Nanobody variants against a Pseudomonas Rap1a immunity protein domain-containing protein

The target was a Rap1a immunity protein domain-containing protein from Pseudomonas: MKAGIVAVAVLAGMCGLDTYAHAETGNEMAENCRAFLKEKIPSDKYFNAGVCAGFVHGVTDTLVLARVASPETIAICIPHEGFTMGQAAKVLLKYLDDHPETLHENVSMLAAQAYRAAYPCN

The starting nanobody, numbered sequentially along its chain, was: QLQLVESGGGLVQAGGSLRLSCTASGSTYAMGWFRQGPGKEREFVAVISWSSGITYYVDSVKGRFTISRDNAKNTLYLQMNSLKSEDTAVYYCAALIISGRDLIYYWGKGTRVTVSS

Here is the predicted structure of the unmutated complex.
């Protein structure tokens, strides 16, 4: 146990009281991407929209780079010409809405599944 | 045709450092470094996304090599620290373009790095 580290979450690091990293879920990211895709983003949702845009940009870039590093393992062919973060977010959100039974799961895994389904390599 | 101009290779003692550079003549999706050691096949070393700056490294160089870019100069760098004899290779700059679903590679002519014990 890490009991000695648990108790005192009083510092900047949110400290020694339990510092579990919370992995973003499909539920949380679906909310973020709904905000990002609104025609006018509510002022109290600018951060949420930014989280979505950054997430889909990071994931799609990572999938391309992973293909460079290990071409035999990644069968996801993200397009480039005309591909936008709005489109990336729409693809992800549609997948999440179509698979509500998975929304509690880690969103990085769900995103990989979404982009594999949308952009298979042929 | 995309052109790549590499520099920075040379002879260095184990534990030393070198910095490789590569300038591209046009836009790229990503750029990276590959290497080919004596009697070995070309292997991936590191890659960086041009827009996001996300990086990937082969495990054997993590913590020792740093890939970076200067978008204004369209230039790729590889800072190689704590060099080992196993790092001896010809290092190739690669530029990566996406066309449709195809990943297209453009290669530099390579720069030799020799690490002596």
């Amino acid at each position: 146990m890490k009991a000695g580290i648990v108790a005192v979450a009083v510092l900047a690091g949110m400290c020694g009281l339990d510092t579990y990293a919370h992995a973003e879920t499909g539920n949380e990211m679906a909310e973020n991407c709904r905000a990002f895709l609104k025609e006018k983003i509510p002022s109290d949702k600018y951060f949420n929209a930014g989280v979505c845009a950054g997430f889909v940009h990071g994931v799609t870039d990572t999938l391309v780079l992973a293909r460079v590093a290990s071409p035999e393992t990644i069968a996801i062919c993200i397009p480039h010409e005309g591909f936008t973060m709005g489109q990336a977010a729409k693809v992800l959100l549609k997948y999440l809405d179509d698979h509500p039974e998975t929304l509690h799961e880690n969103v990085s895994m769900l995103a990989a599944q979404a982009y594999r389904a949308a952009y298979p390599c042929n | 045709q995309l052109q790549l101009v590499e520099s920075g290779g040379g002879l260095v003692q184990a534990g030393g450092s070198l910095r490789l550079s590569c300038t591209a003549s046009g836009s790229t999706y990503a750029m990276g470094w590959f290497r080919q050691g004596p009697g070995k096949e070309r292997e991936f070393v590191a890659v960086i996304s041009w827009s996001s700056g996300i990086t990937y490294y082969v495990d054997s160089v993590k913590g020792r090599f740093t890939i970076s870019r200067d978008n204004a100069k369209n230039t790729l760098y590889l800072q190689m620290n704590s060099l080992k004899s196993e790092d001896t290779a010809v290092y190739y700059c690669a530029a990566l373009i996406i066309s449709g679903r195809d990943l297209i590679y453009y290669w530099g002519k390579g720069t030799r790095v020799t690490v002596s014990s």

All structures and binding effects were computed, and none was measured in the laboratory.

Step 1. Changing binder Ser49 to Ala was predicted to strengthen binding. Serine had hydrogen-bonded to target Asp61 and rested against Leu65, whereas alanine lay against both without the bond. A small nonpolar group probably suited this spot on the target helix better than a hydroxyl. Ala49 entered the working design.

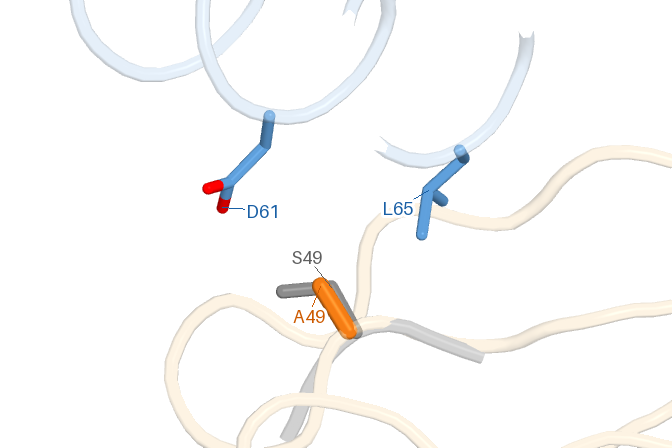
Ser49 to Ala beside target Asp61 and Leu65, with the old side chain gray, the new one orange and target residues blue. These views use one predicted model apiece and draw its polar contacts as dashes; a bond that most other predictions lack is treated as absent in the text.

Step 2. With binder Ile54 changed to Lys, predicted affinity was far lower. Isoleucine had covered target Gly58, where the lack of a side chain exposes the helix surface. The variant could not be placed reliably, so a poor match between charge and that surface was only an inference. Ile54 stayed.

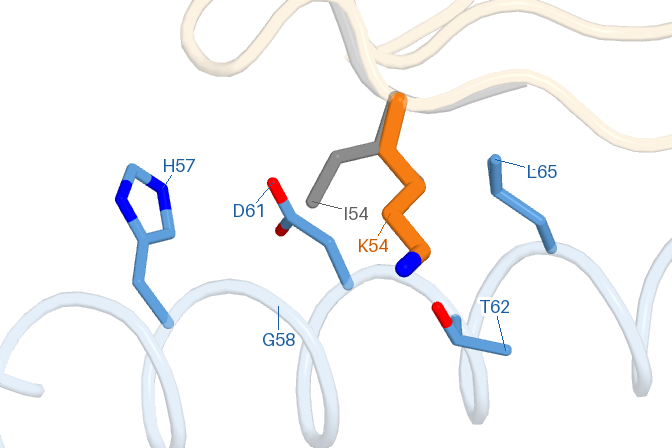
Ile54 to Lys, overlaid on the earlier pose near target Gly58, Asp61 and Leu65.

Step 3. The edit of binder Leu103 to Ile was expected to hurt binding badly. Leucine had lain against target Arg67 and Val68, and the variant had no dependable bound arrangement. Since the two side chains are equal in size and similarly hydrophobic, shape was the likely cause. Leucine was retained.

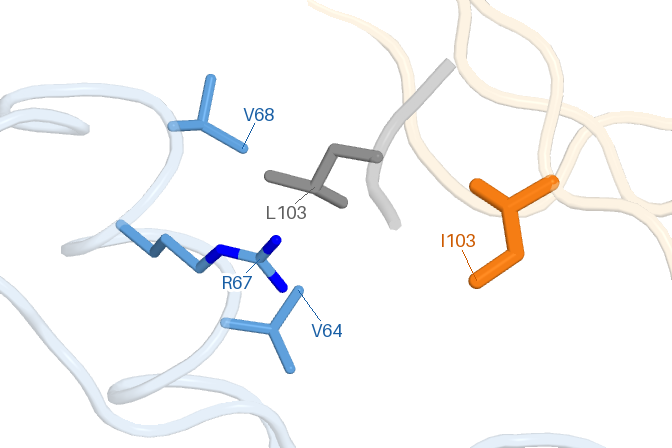
Leu103 to Ile, superposed on the earlier pose beside target Val64, Arg67 and Val68.

Step 4. Binder Leu103 to Phe was predicted to destabilize the complex greatly. The model was too uncertain to show what replaced leucine's contacts with target Arg67 and Val68. A rigid ring may have fitted poorly there, and the edit was dropped.

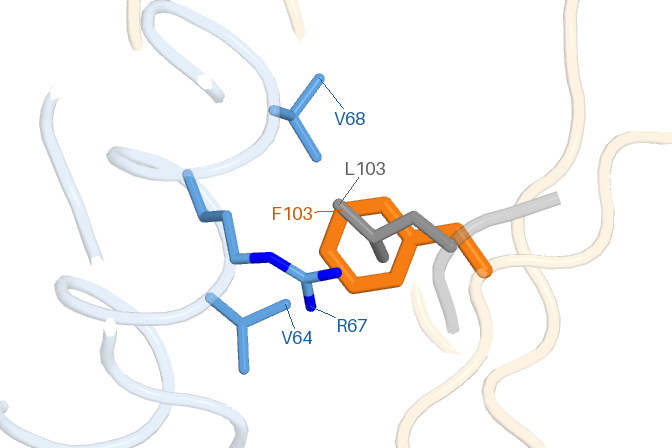
Leu103 to Phe with target Val64, Arg67 and Val68.

Step 5. The variant taking binder Ile98 to Leu was predicted to bind more weakly. Both residues touched target Val64 and His80, and binder Gly100 gained a backbone hydrogen bond with His80. However, binder Tyr29 lost target His80, and binder Leu103 lost target Val68. Moving the branch point apparently disturbed neighboring packing, so Ile98 remained.

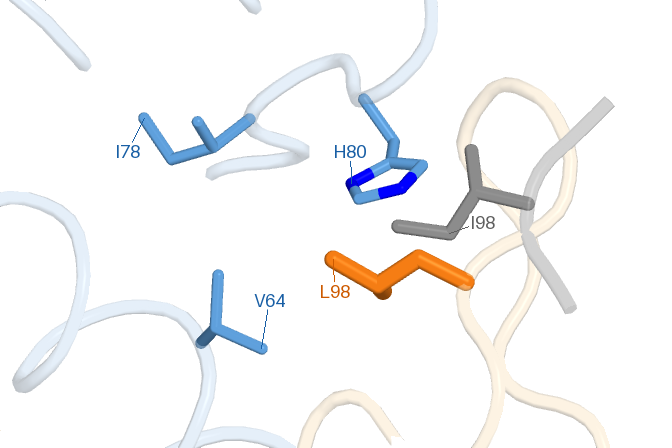
Ile98 to Leu among target Val64, Ile78 and His80.

Step 6. Editing binder Tyr29 to His was predicted to weaken binding sharply. Tyrosine had hydrogen-bonded to target Asp61 while touching Val64 on the helix and His80 in a loop. No trustworthy placement emerged for the variant. The shorter, more polar histidine probably could not span those partners, and Tyr29 was kept.

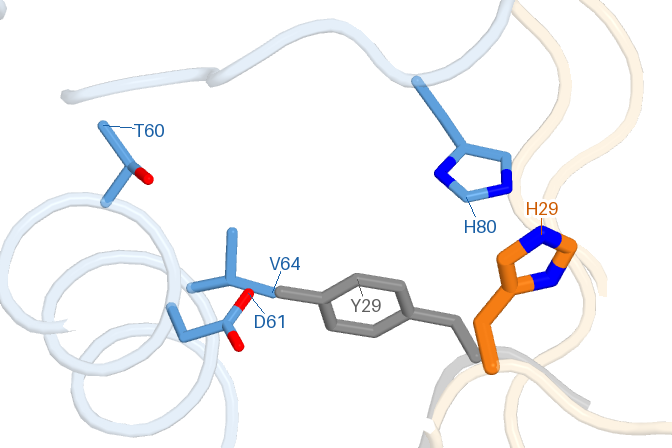
Tyr29 to His, laid over the earlier pose near target Asp61, Val64 and His80.

Step 7. Binder Thr28 to Ala was expected to help binding. Neither residue made a lasting contact with the target, so the contacts did not explain the gain. An effect on the loop carrying binder Tyr29 was one possibility. The working design now held Ala28 and Ala49.

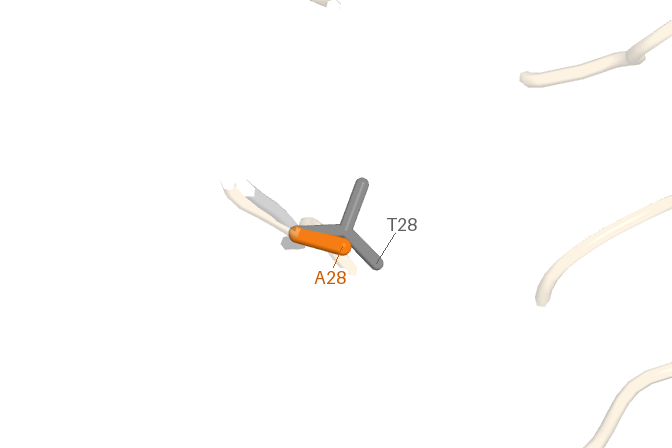
Thr28 to Ala, with no target residue near enough to draw.

Step 8. Predicted affinity was higher after binder Leu96 was changed to Ile. Both side chains met target Val68, and binder Tyr105 now settled against that valine too. Branching nearer the backbone may have improved the fit around this hydrophobic residue without adding bulk. Ile96 joined the two alanines in the working design.

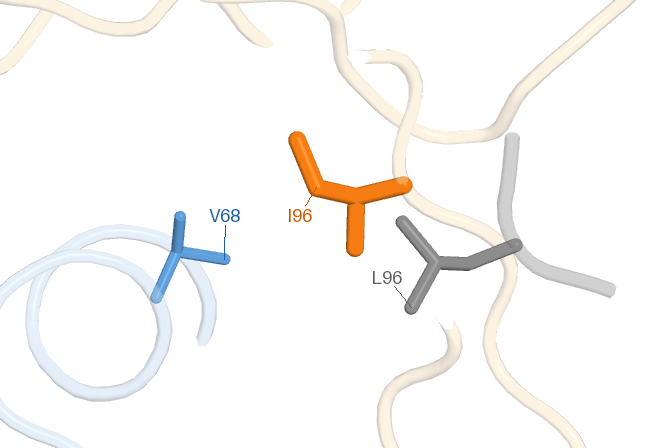
Leu96 to Ile next to target Val68.

Step 9. Changing binder Tyr105 to Ile left predicted affinity about the same. Tyrosine had leaned on target Val68 and hydrogen-bonded to its backbone, while isoleucine made no persistent contact. Those interactions therefore seemed to contribute little on balance, which cast doubt on them as the source of the previous gain. The working design kept Tyr105.

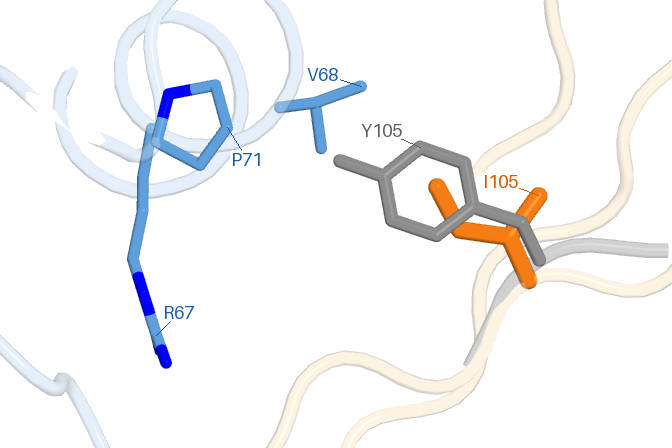
Tyr105 to Ile near target Arg67, Val68 and Pro71.

Step 10. Binder Ala49 to Met was predicted to weaken binding greatly. Methionine touched target Asp61 and Leu65 as alanine had, but binder Ile54 came away from target Gly58. The long side chain probably propped open a closely fitting patch, so Ala49 stayed.

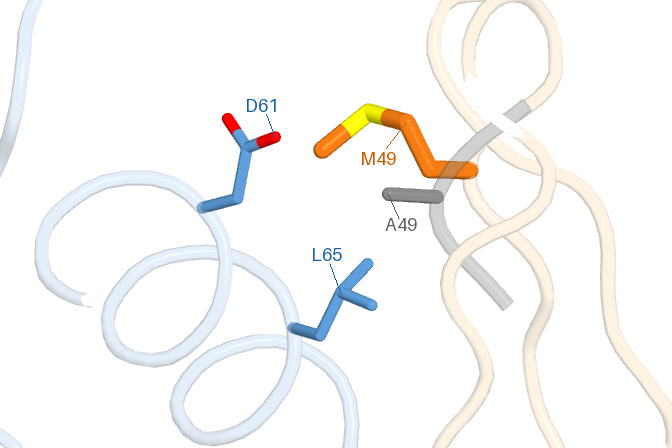
Ala49 to Met beside target Asp61 and Leu65.

Step 11. With binder Leu103 changed to Trp, the nanobody was predicted to bind much more weakly. Tryptophan reached target Val64 in addition to Arg67 and Val68. Meanwhile, binder Arg101 lost its backbone hydrogen bond to target Arg67, and binder Tyr105 lost both interactions with target Val68. The large ring seemed to displace its neighbors, and leucine was kept.

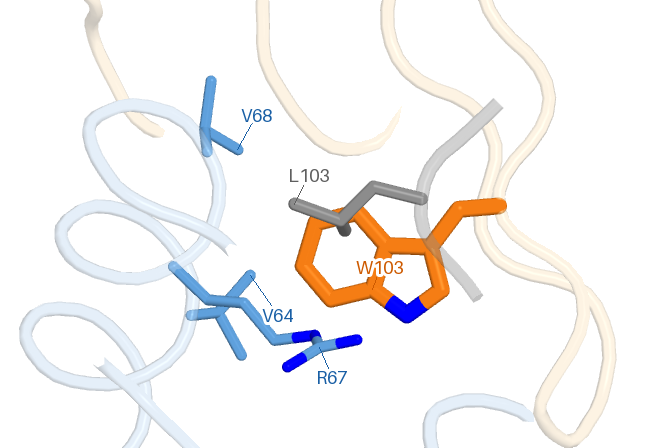
Leu103 to Trp alongside target Val64, Arg67 and Val68.

Step 12. Binder Ile97 to Val was expected to make little difference to binding. Although flanked by interface residues, neither side chain engaged the target consistently, which probably made the lost methyl group unimportant. The edit was not carried forward.

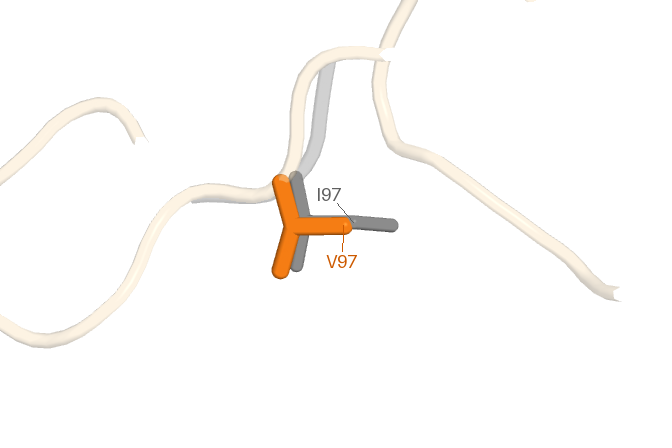
Ile97 to Val, with no target residue within drawing range.

Step 13. Changing binder Ile98 to Gln was predicted to destabilize the complex. Glutamine touched and hydrogen-bonded to target His80 but gave up Val64. Binder Phe34 and Phe44 gained contact with target Val68, and binder Gly100 formed a backbone bond with target His80. As with leucine here, binder Tyr29 and Leu103 lost target His80 and Val68 respectively, and binder Tyr105 also lost its hydrogen bond. The additions apparently could not replace the packing that isoleucine supported, so Ile98 stayed.

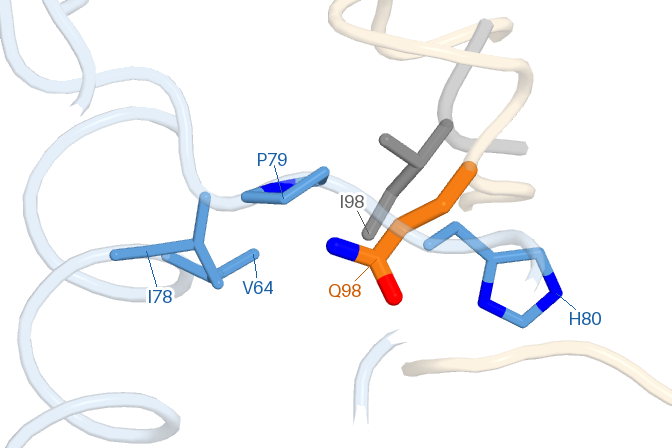
Ile98 to Gln among target Val64, Ile78, Pro79 and His80.

Step 14. For binder Arg101 to Phe, predicted affinity was lower. The backbone bond to target Arg67 and the contact with Cys77 survived, and the ring reached target Pro79. Arginine's hydrogen bond to the backbone of target Cys121 disappeared, suggesting that these loops favored a long polar donor over added hydrophobic surface. Arg101 remained.

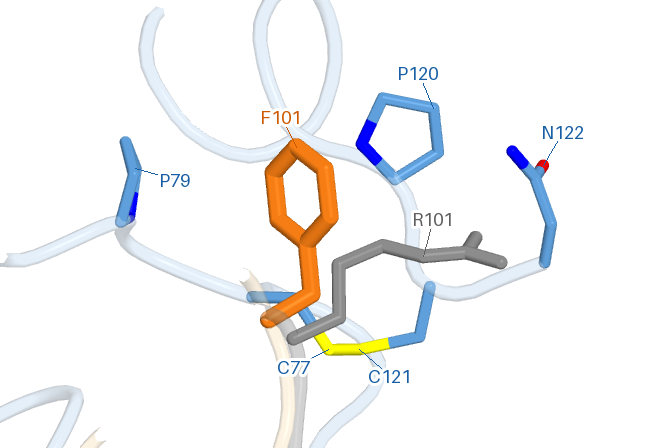
Arg101 to Phe near target Cys77, Pro79 and Cys121.

Step 15. Binder Ala30 to Ile was expected to hurt binding. Alanine had only grazed target Leu65, whereas isoleucine pressed against Val64, Leu65 and Val68. The extra contacts did not account for the result, though crowding against the helix was plausible. Ala30 was retained.

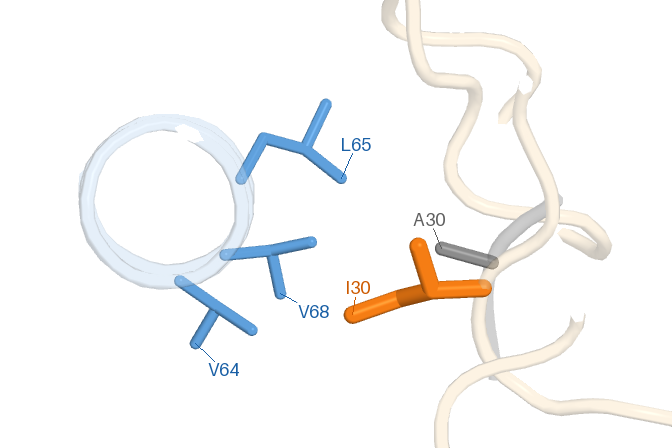
Ala30 to Ile with target Val64, Leu65 and Val68.

Step 16. The edit of binder Ile54 to Arg was predicted to weaken binding. Arginine kept isoleucine's contacts with target Gly58 and Asp61, added Leu65 and formed a salt bridge with Asp61. Partly burying a charge may have cost more than the bridge returned, in keeping with the lysine result. The working design kept Ile54.

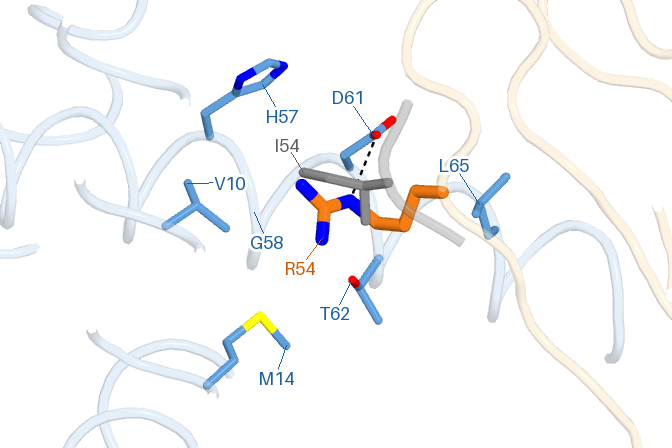
Ile54 to Arg near target Gly58, Asp61 and Leu65.

Step 17. After binder Ser52 was changed to Asn, the nanobody was predicted to bind more weakly. Both residues hydrogen-bonded to target Asp61, leaving the difference unexplained by contacts. The compact hydroxyl may have made that bond more easily, and Ser52 stayed.

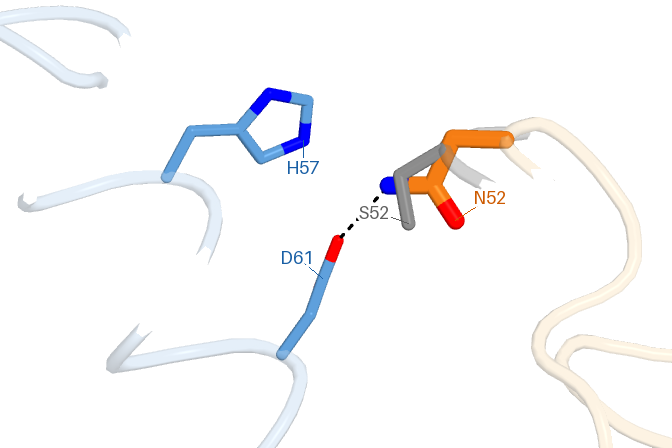
Ser52 to Asn beside target His57 and Asp61.

Step 18. Binder Ile96 to Phe was predicted to destabilize the complex severely. The ring still met target Val68, but binder Tyr105 lost its packing and hydrogen bond there. Because those interactions had seemed dispensable in step 9, excess bulk was the likelier cause. Ile96 was kept.

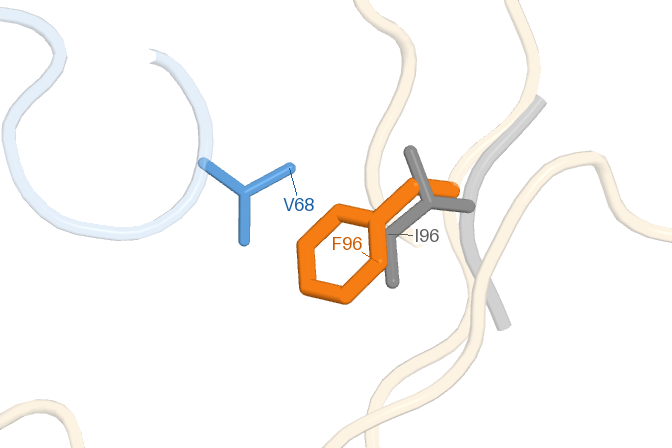
Ile96 to Phe next to target Val68.

Step 19. With binder Asp102 changed to Lys, predicted affinity was essentially unchanged. Each residue only brushed target Arg67, and the indifference to charge reversal argued against an important ionic pairing. The working design retained Asp102.

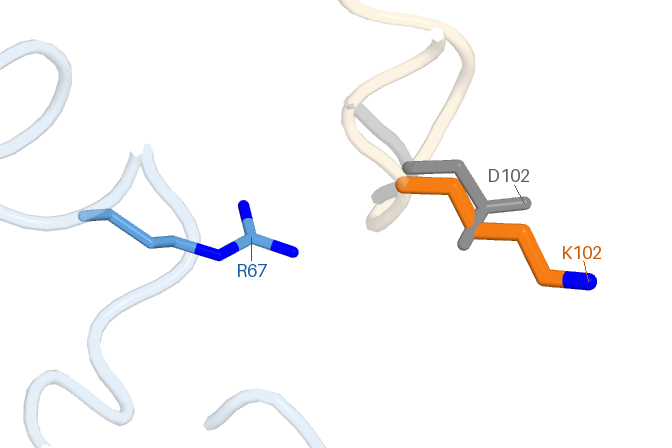
Asp102 to Lys near target Arg67.

The best design combined Thr28 to Ala, Ser49 to Ala and Leu96 to Ile. It was predicted to bind far more tightly than the start, with moderate confidence in the modeled interface. Its sequence was: QLQLVESGGGLVQAGGSLRLSCTASGSAYAMGWFRQGPGKEREFVAVIAWSSGITYYVDSVKGRFTISRDNAKNTLYLQMNSLKSEDTAVYYCAAIIISGRDLIYYWGKGTRVTVSS

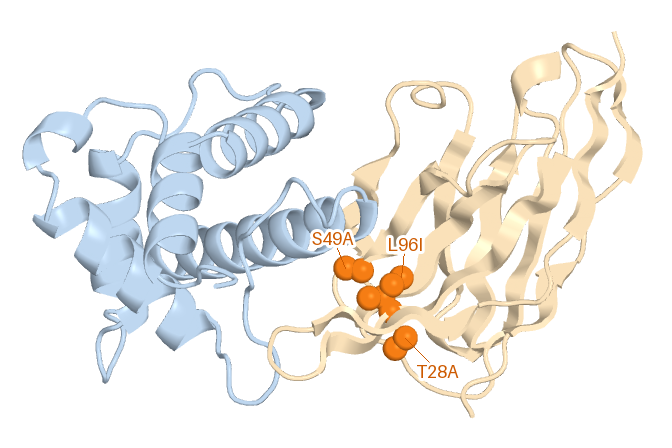
The final complex, with the target pale blue, the binder pale orange and side chains that differ from the start as orange spheres.

Overall, the predictions favored a closely fitted, largely hydrophobic surface along the target helix from Gly58 to Ala69. Around target Asp61 and Leu65, they preferred hydrogen bonds from binder Tyr29 and Ser52, small alanines at 30 and 49, and nonpolar Ile54. Around target Val64, Arg67, Val68 and His80, they preferred binder Ile96, Ile98 and Leu103, where even the position of a branch mattered. Binder Arg101 supplied the favored polar link to the target's loops. Binder Phe44, Val47 and Tyr56 also lined the interface but were never varied. Alanine was preferred to threonine at binder position 28, while 97, 102 and 105 each tolerated the one edit tried.

The predictions disfavored added bulk at binder positions 30, 49, 52, 96 and 103, positive charge at 54, and histidine at 29. A new contact, hydrogen bond or salt bridge did not by itself raise predicted affinity, and side chains of matching size and shape appeared to matter more.